# A nanobody against an XRE family transcriptional regulator

## The starting interface

The starting design is a 126-residue nanobody (VHH) that meets its target, an XRE family transcriptional regulator, with all three CDR loops. The structures and binding effects here are computed estimates, still to be confirmed by experiment.

Target: MTTSSRVKALLELTETDQNTFAAAFGMTTPQAMNNKLRRDSWSARDLAKAAALCGAKLAFILPDGSQLILAPDEE

Starting binder: QVQLVESGGGPVEAGGSLRLSCAASGRTSSIWLLAWFRQAPGKEREFLSVLFPQVDSTSIADSVKGRFTMSRDPAKITVYLQMNGLKPEDTAVYYCAALSLGGRLNAFDSSTYADWGQGTQVTVSS

Co-folded model of the target and the binder:
Amino acid sequence: MTTSSRVKALLELTETDQNTFAAAFGMTTPQAMNNKLRRDSWSARDLAKAAALCGAKLAFILPDGSQLILAPDEE
Amino acid sequence: QVQLVESGGGPVEAGGSLRLSCAASGRTSSIWLLAWFRQAPGKEREFLSVLFPQVDSTSIADSVKGRFTMSRDPAKITVYLQMNGLKPEDTAVYYCAALSLGGRLNAFDSSTYADWGQGTQVTVSS
């Protein structure tokens, strides 16, 4: 199971258009996003951005079921 | 719902510049994306630019890249479209639109945007 496969599932489940998603990452071509998916080159910052764009959250799930949320920005 | 009000349109000579504004009010916390579209007579609405507030980035359509830029007022829910090097083919009604989370998230498809302004006419004379 790759991180890219999880990102694709996120887009599917949230009905997020892949070209819209790519644009949010500053990518101007479908090829650039396809390359990122193929290389599976997702940083924690990338994943927090991906979640935020799609209305989801990136989190650690602790043994007691509680969550530690990782947000893309700090103000 | 969200109310959107465009301003800054009008007549301009070819080569000139205009700055359009879009002010949002109402339930602005529901705004997921803000975008500019335009519609020339007899044509479908054309995507121009979008702001992604969640990641503080913008995207500009290739057809106007280098001439148009999108920005926002950091203190307000107001976005701008700066238009330089205007051409007669830029003549259109320019619309601001807001996309809300909860449906299909496609910034480029006008049908996904729930709230629209009334539009502002830009007329570029040769």

Numbering runs sequentially along each chain rather than by an antibody scheme.

In CDR1, W32 rests against target L53 and G55 and hydrogen-bonds to the L53 backbone. In CDR2, F52 covers the target's helical residues T20, A23, A24 and L53. Binder Q54 meets target A52, binder V55 meets target K49, and binder S57 hydrogen-bonds to the backbone of target A24. In CDR3, L101 touches target G55, while L105 to F108 run along target E15 to T20.

Each candidate is built from, and compared with, the best design so far, called the template.

## The CDR2 and CDR3 contacts

The first candidate tries V55Y and G103K in the binder, and predicted binding drops sharply. In the template, V55 leans on target K49, and G103 only grazes target T14 and E15. The candidate cannot be placed reliably, so its contacts are unknown. Both substitutions add bulk, and either could crowd the interface.

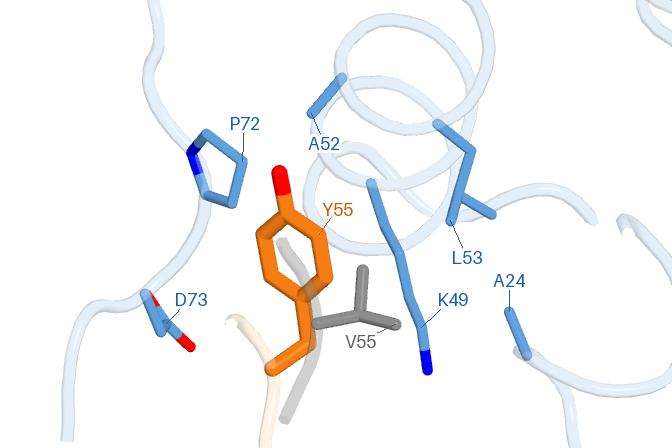
Binder V55Y near target A24, K49, A52 and L53, with the old side chain gray, the new one orange and target residues blue. In every panel, a dashed line is a polar contact in that particular model; the description keeps to bonds found in a majority of the models.

F52L, S57A, L101I and L105I together give what is likely a far poorer binder than the template. No dependable binding mode emerges. Leucine is smaller than the F52 ring that spans the target helices, alanine lacks the S57 hydroxyl, and isoleucine reshapes both CDR3 contacts. The blame cannot be divided among them.

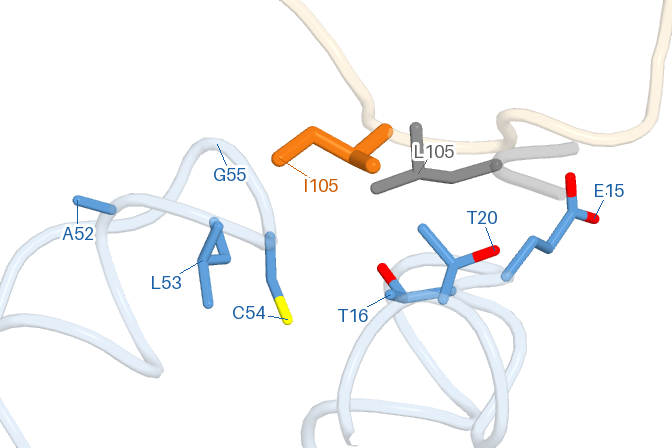
Binder L105I near target E15, T16, T20 and L53.

Relative to the template, W32V, Q54Y, L105A and N106K make the modelled interaction much weaker. The docking becomes uncertain. Valine and alanine remove much of the surface that meets target L53, G55 and T16, which may matter. Lysine might seem suited to neighbouring target D17, but any benefit is invisible in this combination.

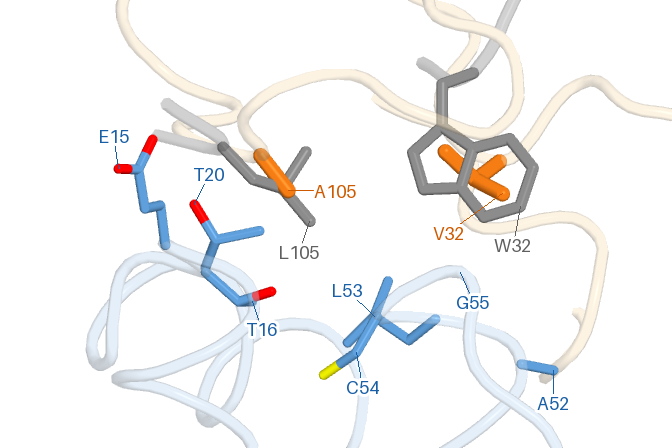
Binder L105A and W32V near target T16, T20, L53 and G55.

The predicted affinity of the W32T, S57L, L105N and F108L candidate comes out far behind. Again the binder finds no trustworthy position. Two aromatic rings disappear, including that of F108 against target N19 and T20. Binder position 57 also loses its hydroxyl and position 105 turns polar, so several causes are plausible.

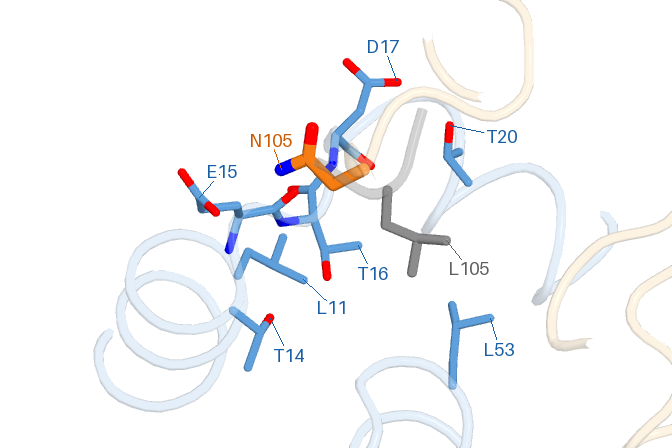
Binder L105N, with the variant laid onto the earlier design's pose, near target E15, T16, D17 and T20.

## Around binder positions 105 and 55

The computed outcome of L105Q alone is a loss of binding. Binder L105 makes backbone-to-backbone hydrogen bonds with target E15 and D17 and lays its side chain against T16. Glutamine keeps the same backbone groups, yet the complex is no longer well defined. This suggests that the nonpolar side chain helps seat the loop.

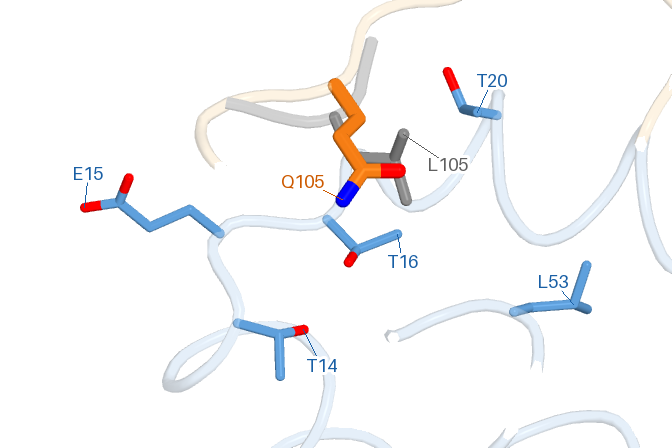
Binder L105Q near target E15, T16, T20 and L53.

If the binder undergoes V55T, the complex is expected to form far less readily. Valine's contact with target K49 gives way to an unresolved arrangement. Threonine has nearly the same shape, with a hydroxyl replacing a methyl, so polarity is the likely problem. The site probably offers the hydrocarbon stem of that lysine rather than its charged tip.

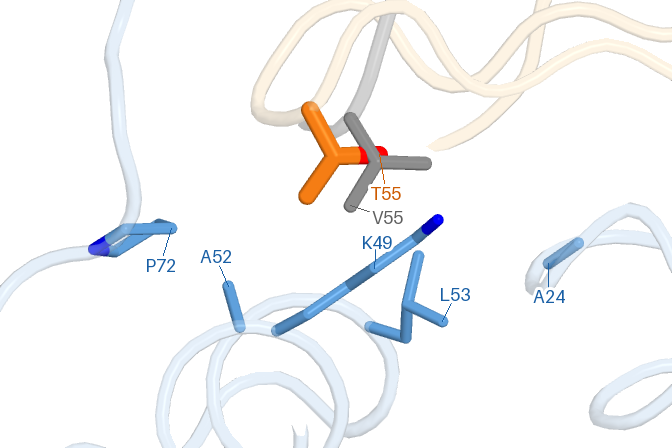
Binder V55T near target A24, K49, A52 and L53.

With V55I, predicted binding rises. Isoleucine keeps the contact with target K49 and also reaches A24, while binder L105 picks up target L53. The extra carbon appears to fill nonpolar space between the target helices. This candidate becomes the template.

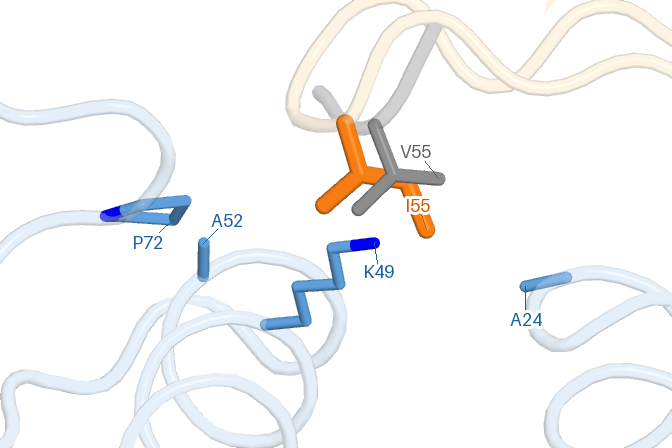
Binder V55I near target A24, K49, A52 and P72.

G103S, R104P, L105R and A107S in CDR3 likely make a poorer binder. R105 retains the backbone bonds to target E15 and D17 and adds a hydrogen bond to the T14 backbone, but exchanges contact with target L53 for C54. Binder S107 adds a hydrogen bond to target T20, and binder I55 reaches target L53 and P72. However, binder F108 leaves target T20, while S103 and P104 engage little or nothing. The added hydrogen bonds apparently do not repay the other changes, and the template stays.

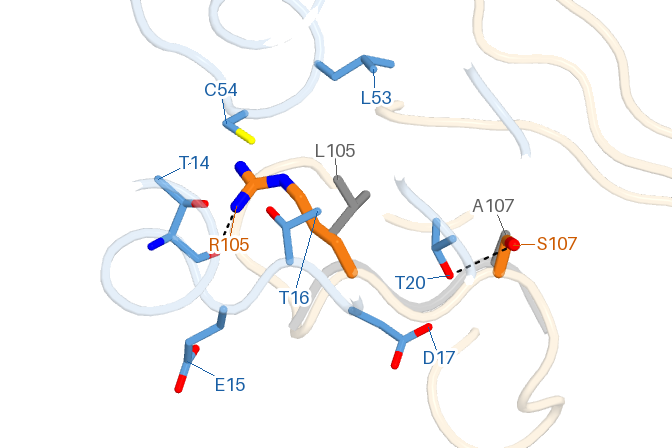
Binder L105R and A107S near target T14, E15, D17, T20 and C54.

## CDR1 and the edges of the interface

W32L with T112V makes the modelled interaction stronger. Binder L32 still meets target G55 but gives up tryptophan's contact and hydrogen bond with L53. Binder position 112 makes no lasting target contact before or after. Elsewhere, binder L101 settles against target G55 and binder L105 reaches target T20. A smaller residue at 32 may let CDR3 sit closer, although neither substitution is tested alone. Both enter the template.

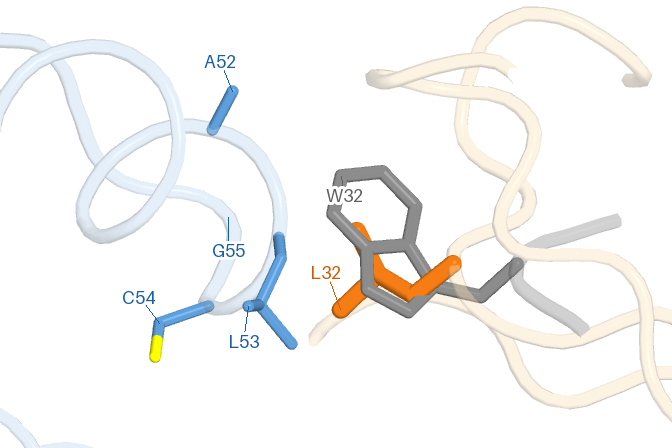
Binder W32L near target A52, L53, C54 and G55.

The predicted affinity of the L34M candidate falls far behind the template's. Neither leucine nor methionine at this CDR1 position holds a target contact, and the visible change is that binder L101 leaves target G55. An indirect shift in the loops is possible, but the contacts do not explain so large a drop.

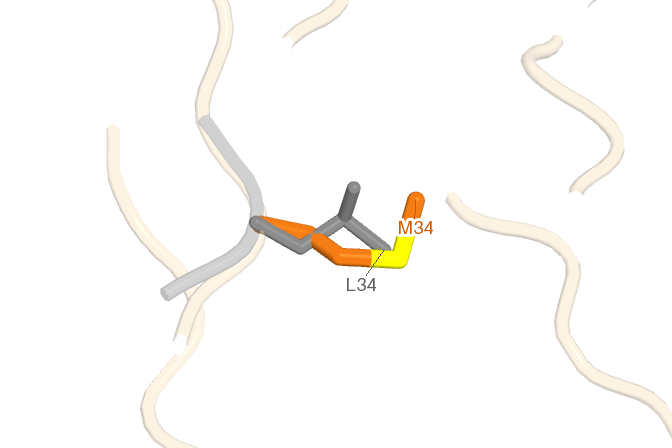
Binder L34M, with the old binder laid onto the new pose and no target residue close enough to draw.

The computed outcome of D56M with A107Y is a large loss of binding. In the template, D56 has no stable target contact, whereas A107 sits against target T20 and hydrogen-bonds to it through its own backbone. The candidate yields no credible placement. A tyrosine ring may not fit so close to the helix, though M56 could also contribute.

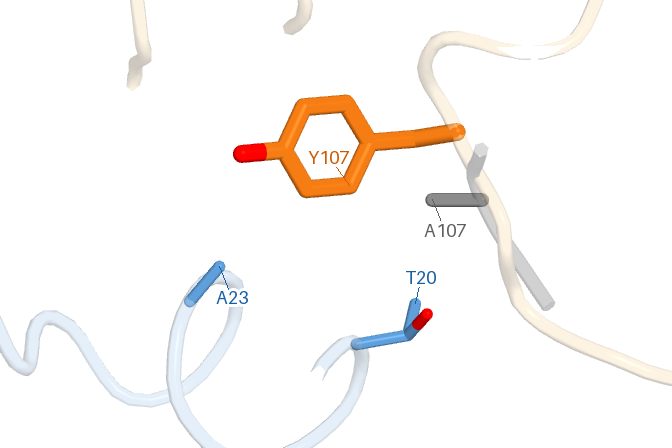
Binder A107Y near target T20 and A23.

With L34M, P53S, D56G and L101P, the complex is expected to form more readily. Binder M34 and S53, like their predecessors, stay clear of the target. Binder G56 just brushes target E75, and P101 gives up leucine's contact with target G55. These contacts do not explain the gain. Changed loop shape might, as might removing a negative charge near the target's acidic tail. L34M, unfavourable alone, is tolerated in this company, and all four substitutions are carried forward.

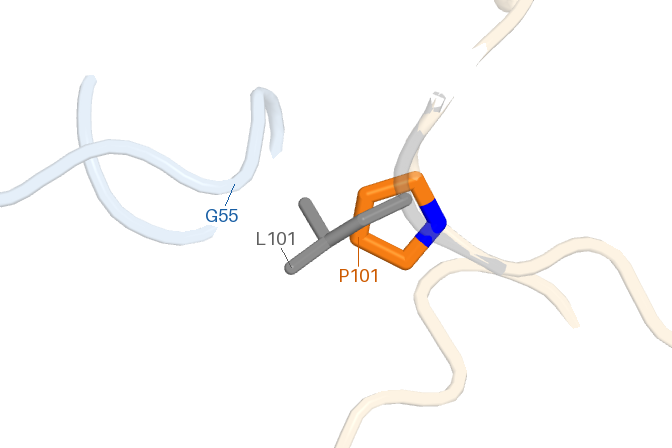
Binder L101P near target G55.

With L32Y, predicted binding drops. Tyrosine meets target G55 just as leucine does, but contact with target L53 passes from binder I55 to binder F52. The larger ring may nudge CDR2 into a less favourable seat. The template keeps L32.

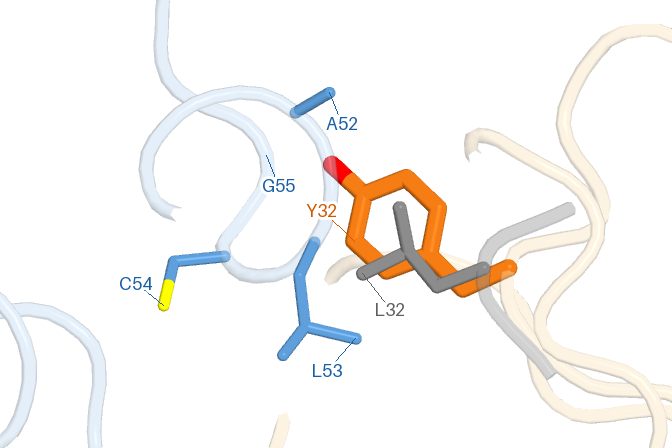
Binder L32Y near target A52, L53, C54 and G55.

## The CDR2 face

F52L, Q54E, I55W and L105Q likely produce a far poorer binder. In the template, I55 nestles among target A24, K49, L53 and P72, and L105 lies against target T16, T20 and C54. The candidate has no convincing docked arrangement. Tryptophan may overfill its site, and L105Q is already unfavourable alone in an earlier template. The smaller residue at binder 52 and the new charge at 54 may add to the loss.

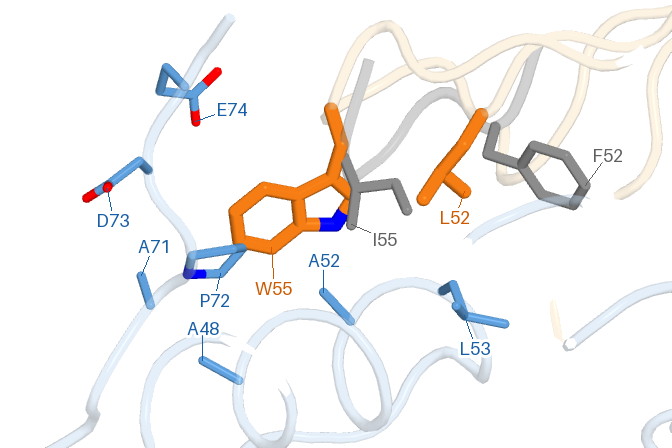
Binder I55W and F52L, with the variant laid onto the earlier design's pose, near target A52, L53, P72 and E74.

Relative to the template, L32W, I55V, G56D and S57T make the modelled interaction much weaker. The first three restore starting residues. Binder W32 regains its hydrogen bond to target L53 and touches L53, C54 and G55, but binder V55 retains only target K49. Binder D56 has no lasting contact, and T57 touches target A24 without serine's hydrogen bond. The thinner CDR2 interface may outweigh what tryptophan recovers.

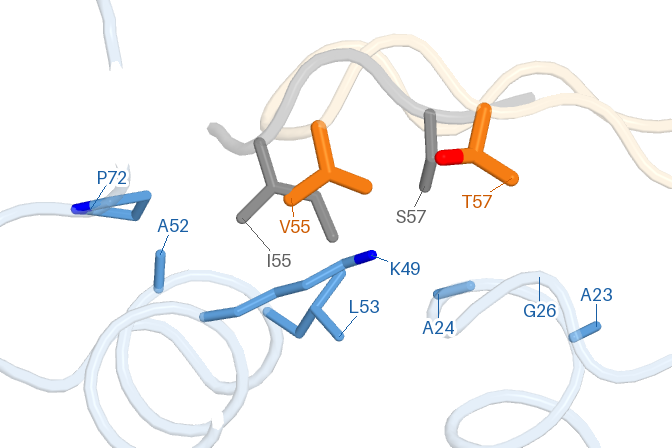
Binder I55V and S57T near target A23, A24, K49, L53 and P72.

The predicted affinity of the I55G candidate comes out far behind. Glycine abandons target A24, K49, L53 and P72 and only skims E75. Binder L32 loses target G55, and binder Q54 loses target A52. New contacts appear: binder F52 meets target L53, and binder Q54 and S57 hydrogen-bond to the backbones of target D73 and A23. They apparently cannot replace the missing hydrophobic side chain.

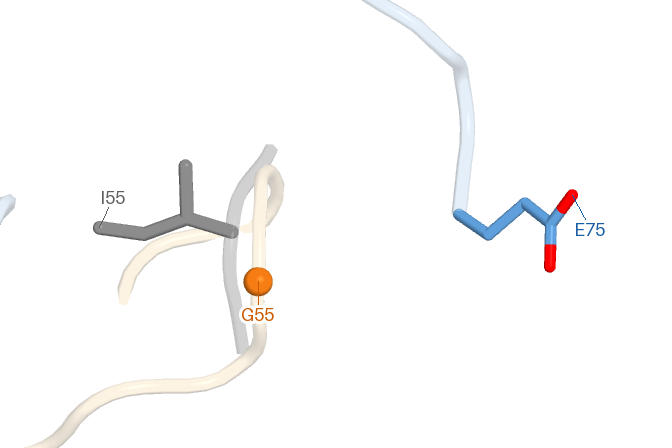
Binder I55G, with the old binder laid onto the new pose, near target E75.

## The assembled complex

The best design carries W32L, L34M, P53S, V55I, D56G, L101P and T112V. It is predicted to bind far better than the starting design, with a confidently modelled interface that includes a salt bridge from framework K76 to target E74.

Final binder: QVQLVESGGGPVEAGGSLRLSCAASGRTSSILLMAWFRQAPGKEREFLSVLFSQIGSTSIADSVKGRFTMSRDPAKITVYLQMNGLKPEDTAVYYCAALSPGGRLNAFDSSVYADWGQGTQVTVSS

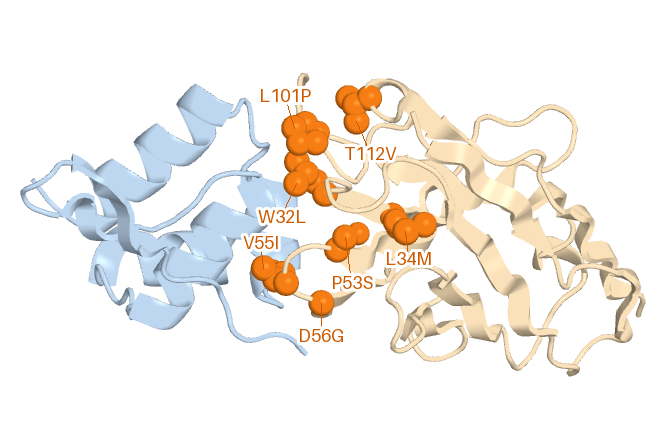
The final complex, with the target pale blue, the binder pale orange and side chains that differ from the start as orange spheres.

## What this target wants

The predictions favor a medium-sized hydrophobic side chain at binder position 55, filling the space among target A24, K49, L53 and P72. Isoleucine outperforms valine there, while threonine and glycine are strongly disfavoured. Aromatic residues at 55 also fare badly, though only in combinations.

They also favor leucine at binder 105, joining nonpolar contact with target T16, T20 and C54 to backbone bonds with E15 and D17. At binder 32, beside target G55, leucine is preferred to tyrosine.

Around target T20, A23 and A24, the best design keeps the aromatic F52 and F108, the small A107 and the hydrogen-bonding S57. Every candidate altering these scores lower, but each has other substitutions, so their individual importance remains uncertain.

Overall, the predictions argue against trading snug nonpolar contact for extra hydrogen bonds or bulk. They also caution against treating residues away from the target as neutral, since the effect of L34M appears to depend on what accompanies it.